# Reading an antibody interface with ThiS, one step at a time

We begin with an antibody Fv whose VH and VL loops sit around a short helix of its target, the sulfur carrier protein ThiS from Vibrionaceae.

Target: MSTIALMVNDKAMDVPPGISLHALLEQLAMPLQATAVAVNEEIVSRPSWETTVLSDGDRIALFQAIAGG

Starting design: VH: EVQLQQSGPELVQPGASVKISCKTSGYTFNNYAMHWVKQSHGKSLEWIGGINPLLGITSYKQSFKDKATLTVDKSSSTAYMELNSLTSEDSAVYYCATLLYAYWGQGTLVTVSA VL: DILLTQSPAILSVSPGERVSFSCRASQSVSSTLHWFQQRINGSPRLLIEYGSNRLSGIPSRFSGSGSGTDFTLTINSVESEDIADYYCQQTDYDPRTFGSGTKLEIK

A model of the two together, with the target as the first chain:
Amino acid sequence: MSTIALMVNDKAMDVPPGISLHALLEQLAMPLQATAVAVNEEIVSRPSWETTVLSDGDRIALFQAIAGG
Amino acid sequence: EVQLQQSGPELVQPGASVKISCKTSGYTFNNYAMHWVKQSHGKSLEWIGGINPLLGITSYKQSFKDKATLTVDKSSSTAYMELNSLTSEDSAVYYCATLLYAYWGQGTLVTVSA
Amino acid sequence: DILLTQSPAILSVSPGERVSFSCRASQSVSSTLHWFQQRINGSPRLLIEYGSNRLSGIPSRFSGSGSGTDFTLTINSVESEDIADYYCQQTDYDPRTFGSGTKLEIK
Repeated sequence: MSTIALMVNDKAMDVPPGISLHALLEQLAMPLQATAVAVNEEIVSRPSWETTVLSDGDRIALFQAIAGG
Repeated sequence: EVQLQQSGPELVQPGASVKISCKTSGYTFNNYAMHWVKQSHGKSLEWIGGINPLLGITSYKQSFKDKATLTVDKSSSTAYMELNSLTSEDSAVYYCATLLYAYWGQGTLVTVSA
Repeated sequence: DILLTQSPAILSVSPGERVSFSCRASQSVSSTLHWFQQRINGSPRLLIEYGSNRLSGIPSRFSGSGSGTDFTLTINSVESEDIADYYCQQTDYDPRTFGSGTKLEIK
């Protein structure tokens, strides 16, 4: 089974090819309403998560959106 | 081959705690969160929470935040869920699931006797 | 919490018949809805993810359709091994929720 490599908060991880951003967040069990996401330095809003397909070498930044959290 | 082997059934008294293990093999443990799911007898499935070994993040359904504690042991590729202060409403089968719900453990029956 | 209502609670069909399972969400979940099979004494088995994407190893007689609030799982020609409970799950909103389930019986 092939994989692609991502950088998630500067940590390398292997994921299935064709994975969506939504699937990545579920692979990481992220809080869905409390997480802000950037792909290659561009913010991706929540409605676009399931349609944003990730590619080998993509850089993903995950932030907790809750202040003081 | 991916395998998730859960610890065996538990029969406990009200007020006790139990710790369920989910030992994994056949995939890179740190790359995938472990999700935990409750199924009460004759009822649907209820998501409890998930734990992410890579980033050290846990998330919980609010109703389980004071009931369940999710941990991992990376060296043994094992995930754990501890349930505290058990009542009869906690009697259920508990599952671990990973690889985006593609692989599930066999389930652990917890029975809380009156 | 998003309520997923599955109807009917029980479907009873003959082998070879086409069957459809309904899952209705209390609010739109886009296409972020998944289908599971659970045989008696078995663990849940993921069949369809994101409304219509069949997982590798799942027979082609299974298909999924729908988006928003109305989703359908279809078995084109039911086989005896398909006797099981079927659940939908949404993962668009916290908390992730599952539907009430539909039991498939074979006459």

Numbering is sequential along each chain; antibody residues carry VH or VL, and unlabelled residues belong to ThiS. Every structure and outcome here comes from computer prediction, with no laboratory measurement behind it.

The helix runs through His22, Glu26 and Gln27. Glu26 forms a salt bridge with VL Arg96 and hydrogen bonds with VH Tyr101 and, through its backbone, VH His35. CDR-H2 reaches Lys11, Met13 and the stretch from Leu28 to Pro31, while VL meets His22, Leu32, Gln33, Arg46 and Glu50. We compare each step with the working design, the best one so far.

## 1. VL Thr91→Val and VL Arg96→Asn

These substitutions in CDR-L3 are predicted to impair binding. VL Thr91 lies against Glu26 and bonds to His22 through its backbone; valine only grazes Glu26. Asparagine at VL 96, short and neutral, gives up the Glu26 salt bridge, the bond to the Met30 backbone and contact with Leu32. VH His35 and VH Ser59 lose their backbone partners too. The missing charge is a likely cause, though the paired change prevents certainty. We keep the starting design.

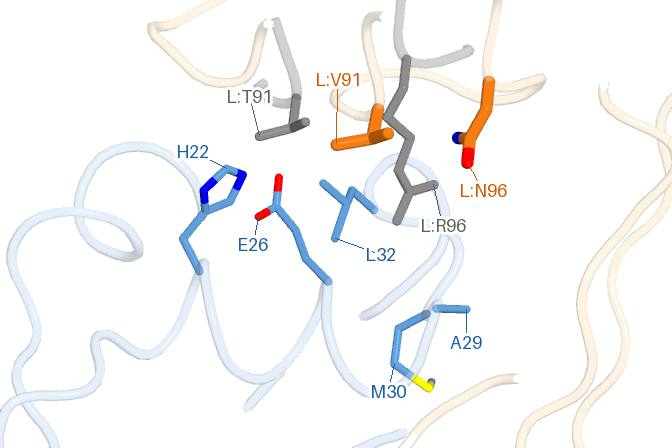
VL Arg96→Asn and VL Thr91→Val near His22, Glu26 and Met30, with old side chains gray, new ones orange and target residues blue. Throughout, dashed lines are the polar contacts of just the one model drawn; the text goes by what most predictions agree on, which may be fewer bonds.

## 2. VH Tyr32→Ser and VL Tyr93→Trp

This pair is expected to help. In CDR-H1, serine retains little of the tyrosine's contact with Gln27. In CDR-L3, the broader tryptophan ring keeps Arg46 and also reaches Gln33, while VH Leu54 settles against Leu28. The added packing may explain the gain, but we cannot divide the credit. Both substitutions enter the working design.

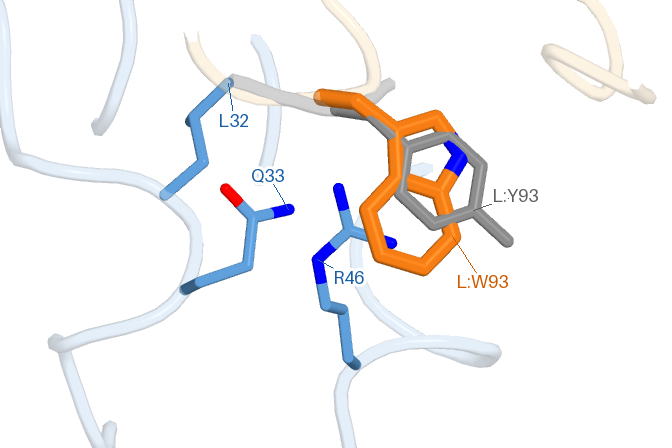
VL Tyr93→Trp beside Leu32, Gln33 and Arg46.

## 3. VH Leu55→Gln and VL Ser31→Thr

By the model, this variant is far less likely to bind. VL Thr31 actually adds a hydrogen bond to Glu50. VH Leu55, in CDR-H2, lightly brushes Val8, Asn9, Lys11, Met30 and Leu62, whereas glutamine reaches only Val8 and Lys11. VH Leu54 also leaves Leu28, and VL Tyr50 stops resting against Ala23. Perhaps a polar amide suits this largely hydrophobic patch poorly. Neither substitution stays.

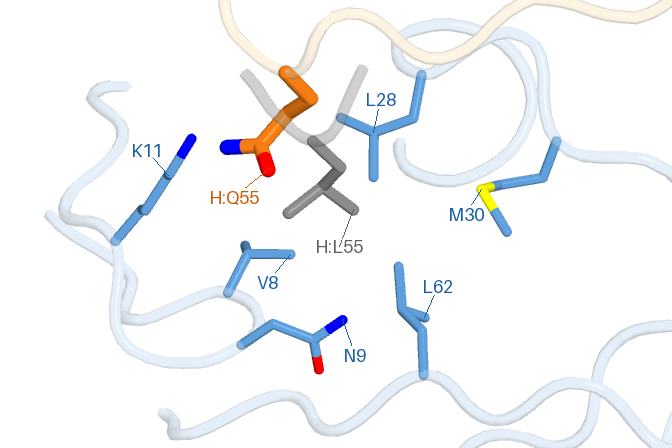
VH Leu55→Gln near Val8, Lys11, Met30 and Leu62.

## 4. VH Leu54→Phe and VL Asp94→Ala

Together these are expected to hurt. Phenylalanine keeps the leucine's contacts and adds Val8 and Ala12. But VL Asp94 lies along Pro31, Leu32 and Gln33 and bonds to the Leu32 backbone, and alanine preserves only the main-chain bond to Gln33. The loss along that loop plausibly outweighs the larger ring's reach, and we leave both behind.

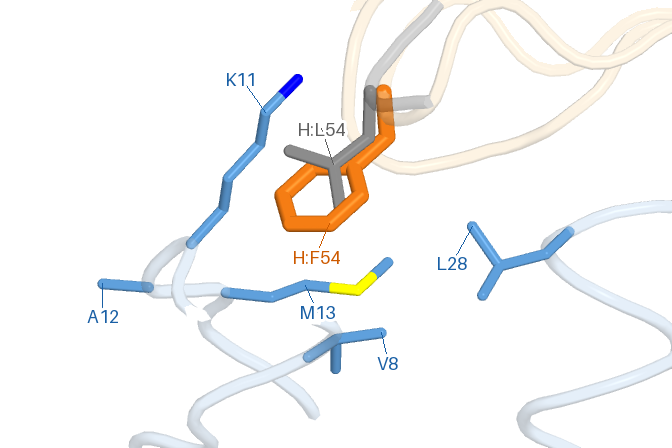
VH Leu54→Phe among Val8, Lys11, Ala12, Met13 and Leu28.

## 5. VH Ile57→Leu and VL Arg96→His

Here binding is predicted to be severely impaired. Leucine meets Met30 just as isoleucine does. Histidine at VL 96, shorter and mostly neutral, holds on to none of the arginine's partners. As in step 1, VH His35 and VH Ser59 lose their backbone bonds, suggesting that arginine helps position the whole region. New bonds to Glu26 from VL Tyr50 and VL Thr91 evidently fail to compensate. The working design stands.

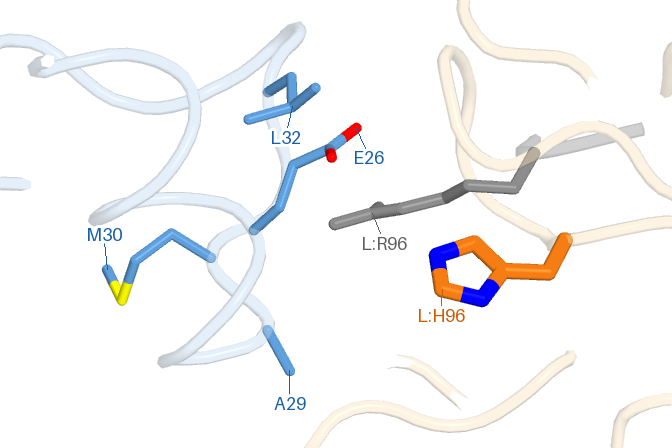
VL Arg96→His near Glu26, Met30 and Leu32.

## 6. VH Asn31→His

This single substitution in CDR-H1 is predicted to improve binding. Asparagine already bonds to the Asp14 backbone and, through its own main chain, to Gln27. Histidine keeps those links, adds one to the Ala12 backbone, and lays its ring against Met13 and Asp14. A flat, polar ring seems suited to this strand, offering both hydrogen bonding and packing. We carry it forward.

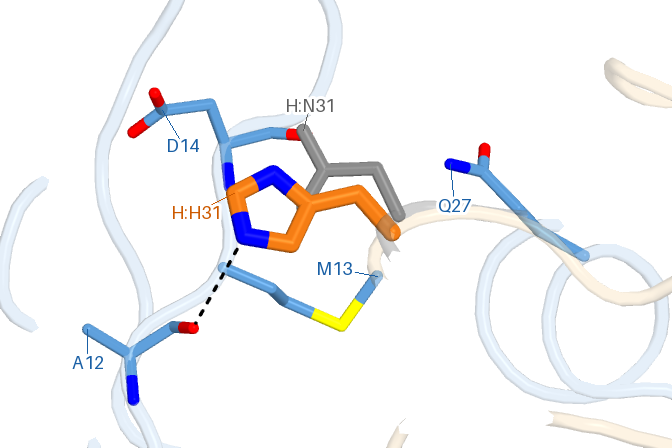
VH Asn31→His beside Ala12, Met13, Asp14 and Gln27.

## 7. VH Leu100→Arg and VL Asp92→Tyr

The model makes this variant more likely to bind. In CDR-H3, arginine's long stem preserves the leucine's packing against Ala23, Glu26 and Gln27, and the residue gains a hydrogen bond to Gln27. VL Tyr92 trades the aspartate's salt bridge with Arg46 for packing against Arg46 and Glu50. VL Ser31 lets go of Glu50, and VL Trp93 of Arg46. Added positive charge may suit these acidic surroundings, though neither substitution is tested alone. Both join the working design.

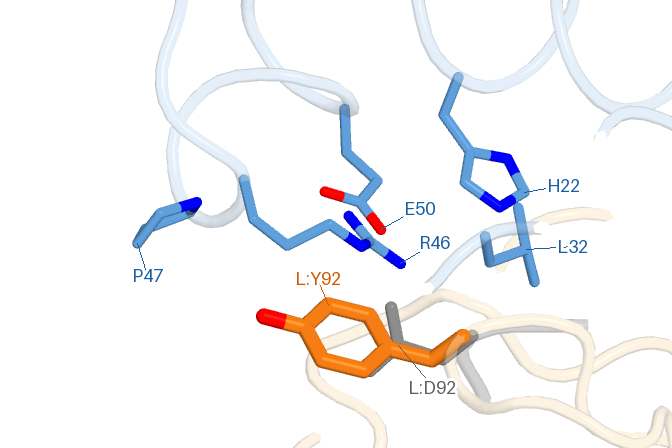
VL Asp92→Tyr near His22, Arg46 and Glu50.

## 8. VH Asn52→Tyr and VH Ser59→Val

This CDR-H2 pair is expected to hurt badly. VH Asn52 and VH Ser59 bond to the backbones of Leu28 and Ala29, respectively. Their replacements still touch the target but make neither bond, and VH Leu54 loses its Lys11 bond and Met13 contact. Exposed backbone here appears to need small polar partners. We discard the pair.

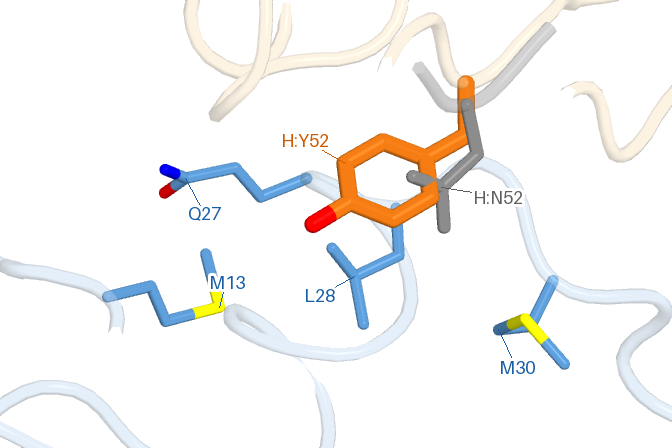
VH Asn52→Tyr near Gln27, Leu28 and Met30.

## 9. VH His31→Asn and VL Val29→Ile

Predicted binding is essentially unchanged. Returning to asparagine removes the packing against Met13 and Asp14 but preserves the bonds to Asp14 and Gln27. Neither residue at VL 29 makes lasting contact with ThiS. After step 6 we might expect a loss, and the contacts do not explain its absence; histidine's advantage may depend on context. The working design keeps VH His31 and VL Val29.

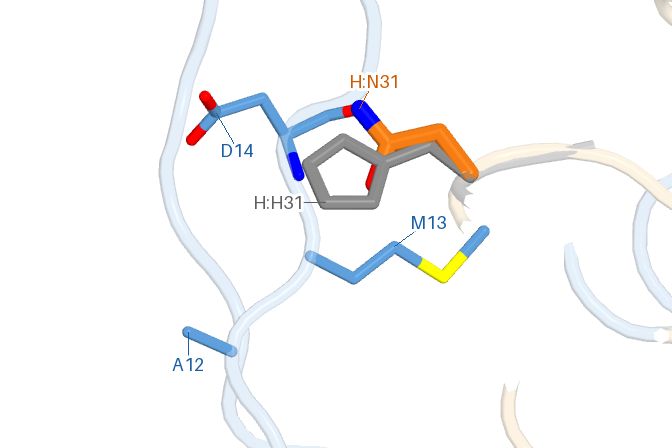
VH His31→Asn beside Ala12, Met13 and Asp14.

## 10. VH Leu54→Phe and VH Leu55→Lys

These neighboring substitutions are predicted to impair binding sharply. Lysine loses the light contacts of VH Leu55, and its charge would sit awkwardly near Lys11. Phenylalanine now touches only Lys11 and Met13, without the backbone bond or Leu28 contact that it keeps in step 4. That difference hints that VH Leu55 helps seat its neighbor. Both leucines remain.

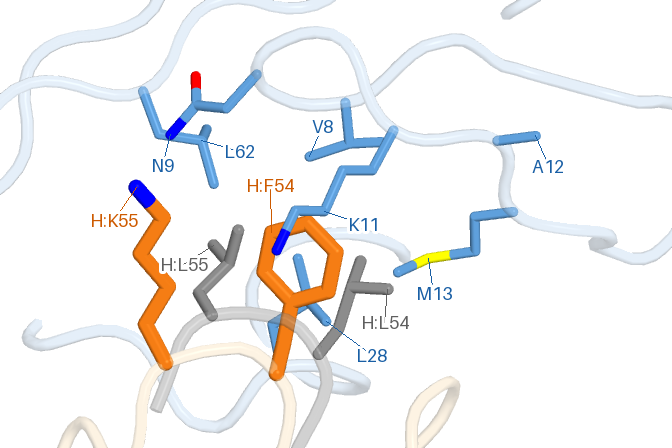
VH Leu54→Phe and VH Leu55→Lys near Val8, Lys11, Met13 and Leu28.

## 11. VL Tyr50→Phe and VL Tyr92→Arg

The pair is expected neither to help nor to hurt. Without the hydroxyl, VL 50 in CDR-L2 loses its bonds to His22 and Ala23, but its ring still rests against both. VL Arg92 keeps Arg46 and exchanges Glu50 for His22, while VL Ser30 and VL Ser31 pick up bonds to Glu50. The hydroxyl looks dispensable here, although those gains could mask a cost. We retain the tyrosines.

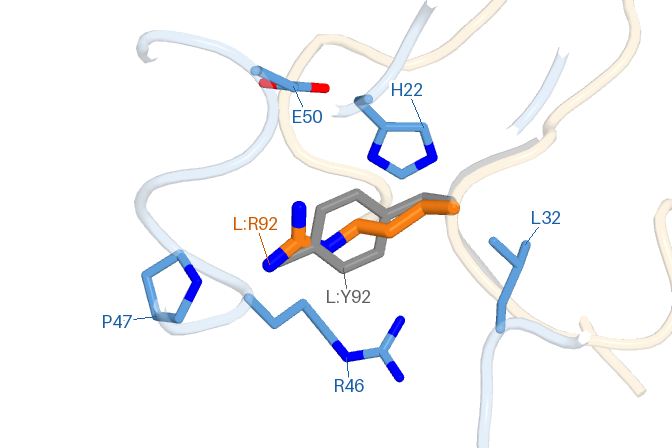
VL Tyr92→Arg near His22, Arg46 and Glu50.

## 12. VH Ser59→Ile and VL Asp94→Leu

This variant is less likely to bind, by the model. Both hydrophobic replacements still touch Pro31. However, isoleucine cannot make serine's bond to the Ala29 backbone, and leucine loses aspartate's hold on Leu32. As in steps 4 and 8, packing seems a poor exchange for hydrogen bonds along this loop. Neither change is kept.

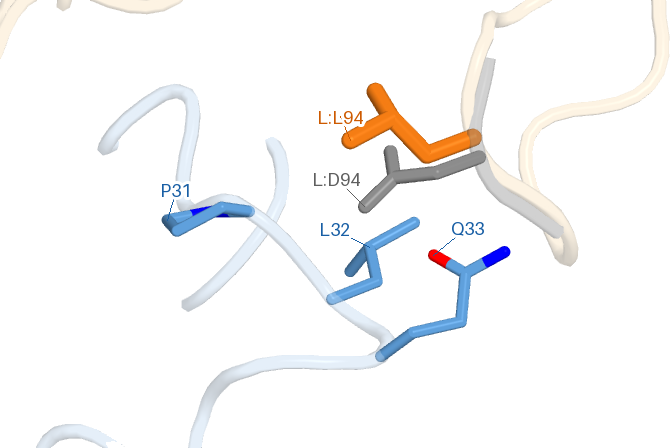
VL Asp94→Leu beside Pro31, Leu32 and Gln33.

## 13. VH Ala33→Leu and VH Ser59→Tyr

The prediction is a large impairment of binding. Both larger residues touch more of ThiS: leucine, in CDR-H1, adds packing against Gln27, and tyrosine spans Ala29 to Pro31, bonding to the Met30 backbone. Yet the Ala29 bond disappears, VH His35 loses Glu26 and Ala29, and VH Leu54 loses Met13. The added bulk may nudge the target out of position. The working design stays as it is.

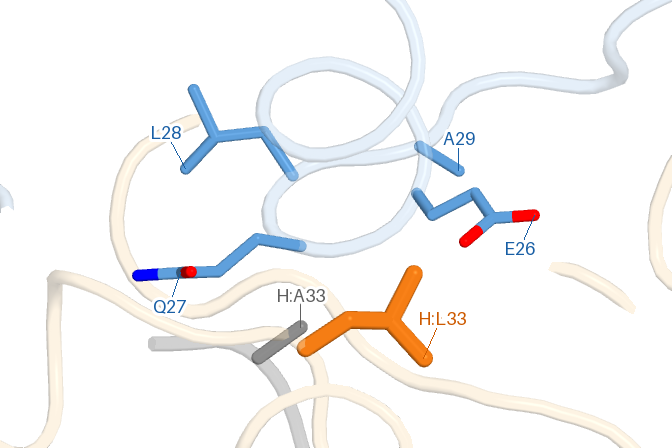
VH Ala33→Leu next to Glu26, Gln27, Leu28 and Ala29.

## 14. VL Tyr92→Lys

By the model, this variant is about as likely to bind as the working design. Lysine exchanges the tyrosine's packing and Arg46 bond for a salt bridge with Glu50, and VL Trp93 regains Arg46. Taken with step 11, this suggests that VL 92 accepts either an aromatic or a basic side chain. Tyrosine stays.

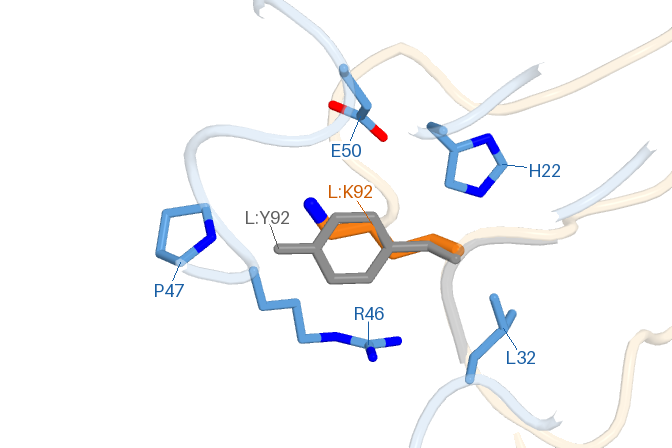
VL Tyr92→Lys near His22, Arg46 and Glu50.

## 15. VH Leu55→Ser and VL Tyr50→Ala

These substitutions are expected to hurt considerably. Neither small residue keeps a persistent contact with ThiS. Alanine removes the ring that covers His22 and Ala23, which phenylalanine preserves in step 11. With serine at VH 55, VH Leu54 again loses its Lys11 bond and Met13 contact. Either loss could drive the result, and we adopt neither substitution.

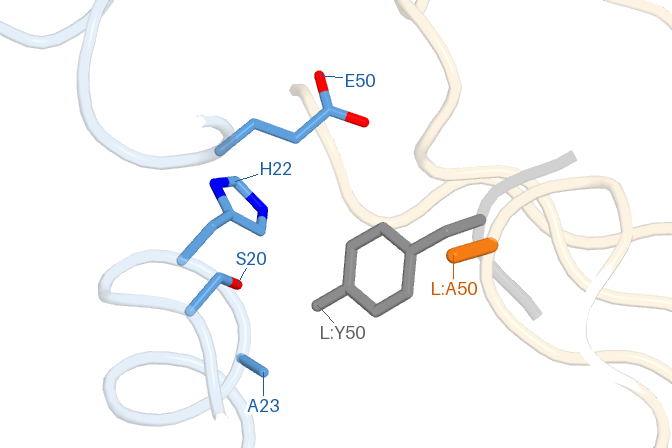
VL Tyr50→Ala near His22, Ala23 and Glu50.

## 16. VH Leu55→Ala and VH Tyr101→His

The model finds this variant much less likely to bind. Histidine in CDR-H3 still bonds to Glu26 but lacks the tyrosine's packing. Alanine falls short of the target, while VH Asn52 and VH Leu54 lose their bonds to Leu28 and Lys11. Every replacement of VH Leu55 accompanies a steep predicted decline, suggesting that it supports CDR-H2, though it never changes alone. We set this pair aside.

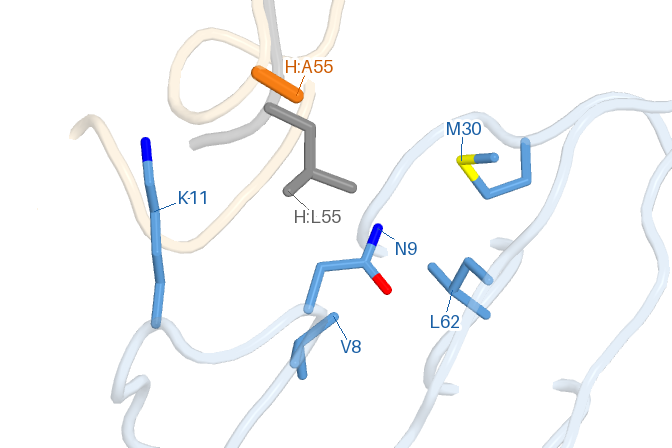
VH Leu55→Ala near Val8, Lys11, Met30 and Leu62.

## What ThiS asks of a binder

The best design is the one from step 7, carrying VH Asn31→His, VH Tyr32→Ser, VH Leu100→Arg, VL Asp92→Tyr and VL Tyr93→Trp. It is predicted to bind far better than the start, and its modelled interface is confident.

Final design: VH: EVQLQQSGPELVQPGASVKISCKTSGYTFNHSAMHWVKQSHGKSLEWIGGINPLLGITSYKQSFKDKATLTVDKSSSTAYMELNSLTSEDSAVYYCATLRYAYWGQGTLVTVSA VL: DILLTQSPAILSVSPGERVSFSCRASQSVSSTLHWFQQRINGSPRLLIEYGSNRLSGIPSRFSGSGSGTDFTLTINSVESEDIADYYCQQTYWDPRTFGSGTKLEIK

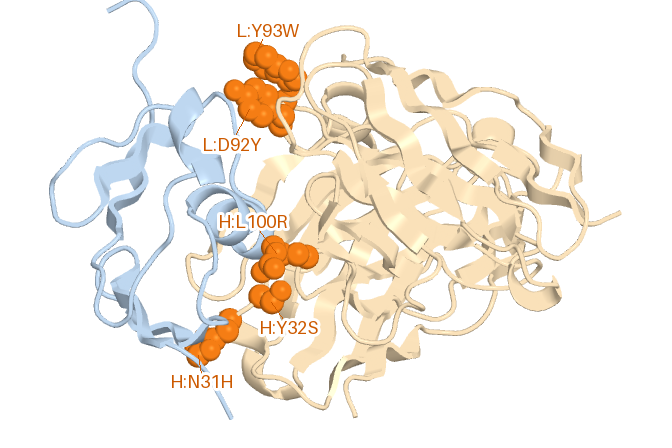
The final complex, with ThiS pale blue, the antibody pale orange and side chains that differ from the start as orange spheres.

The predictions favor surrounding Glu26 with arginine at VL 96, tyrosine at VH 101 and histidine at VH 35. Along Leu28 to Gln33, they favor compact hydrogen-bonding partners, VH Asn52, VH Ser59 and VL Asp94, with a small alanine at VH 33. They also favor leucines at VH 54 and 55 by the target's strands, and an aromatic ring at VL 50 over His22 and Ala23.

The predicted gains come with histidine at VH 31, serine at VH 32 paired with tryptophan at VL 93, and arginine at VH 100 paired with tyrosine at VL 92. VH 31 and VL 92 appear to leave some freedom. Since most substitutions come in pairs, these preferences are inferences, but the predictions consistently argue against removing VL Arg96, shrinking VH Leu55 or making it polar, and trading bonds to the target's backbone for bulk.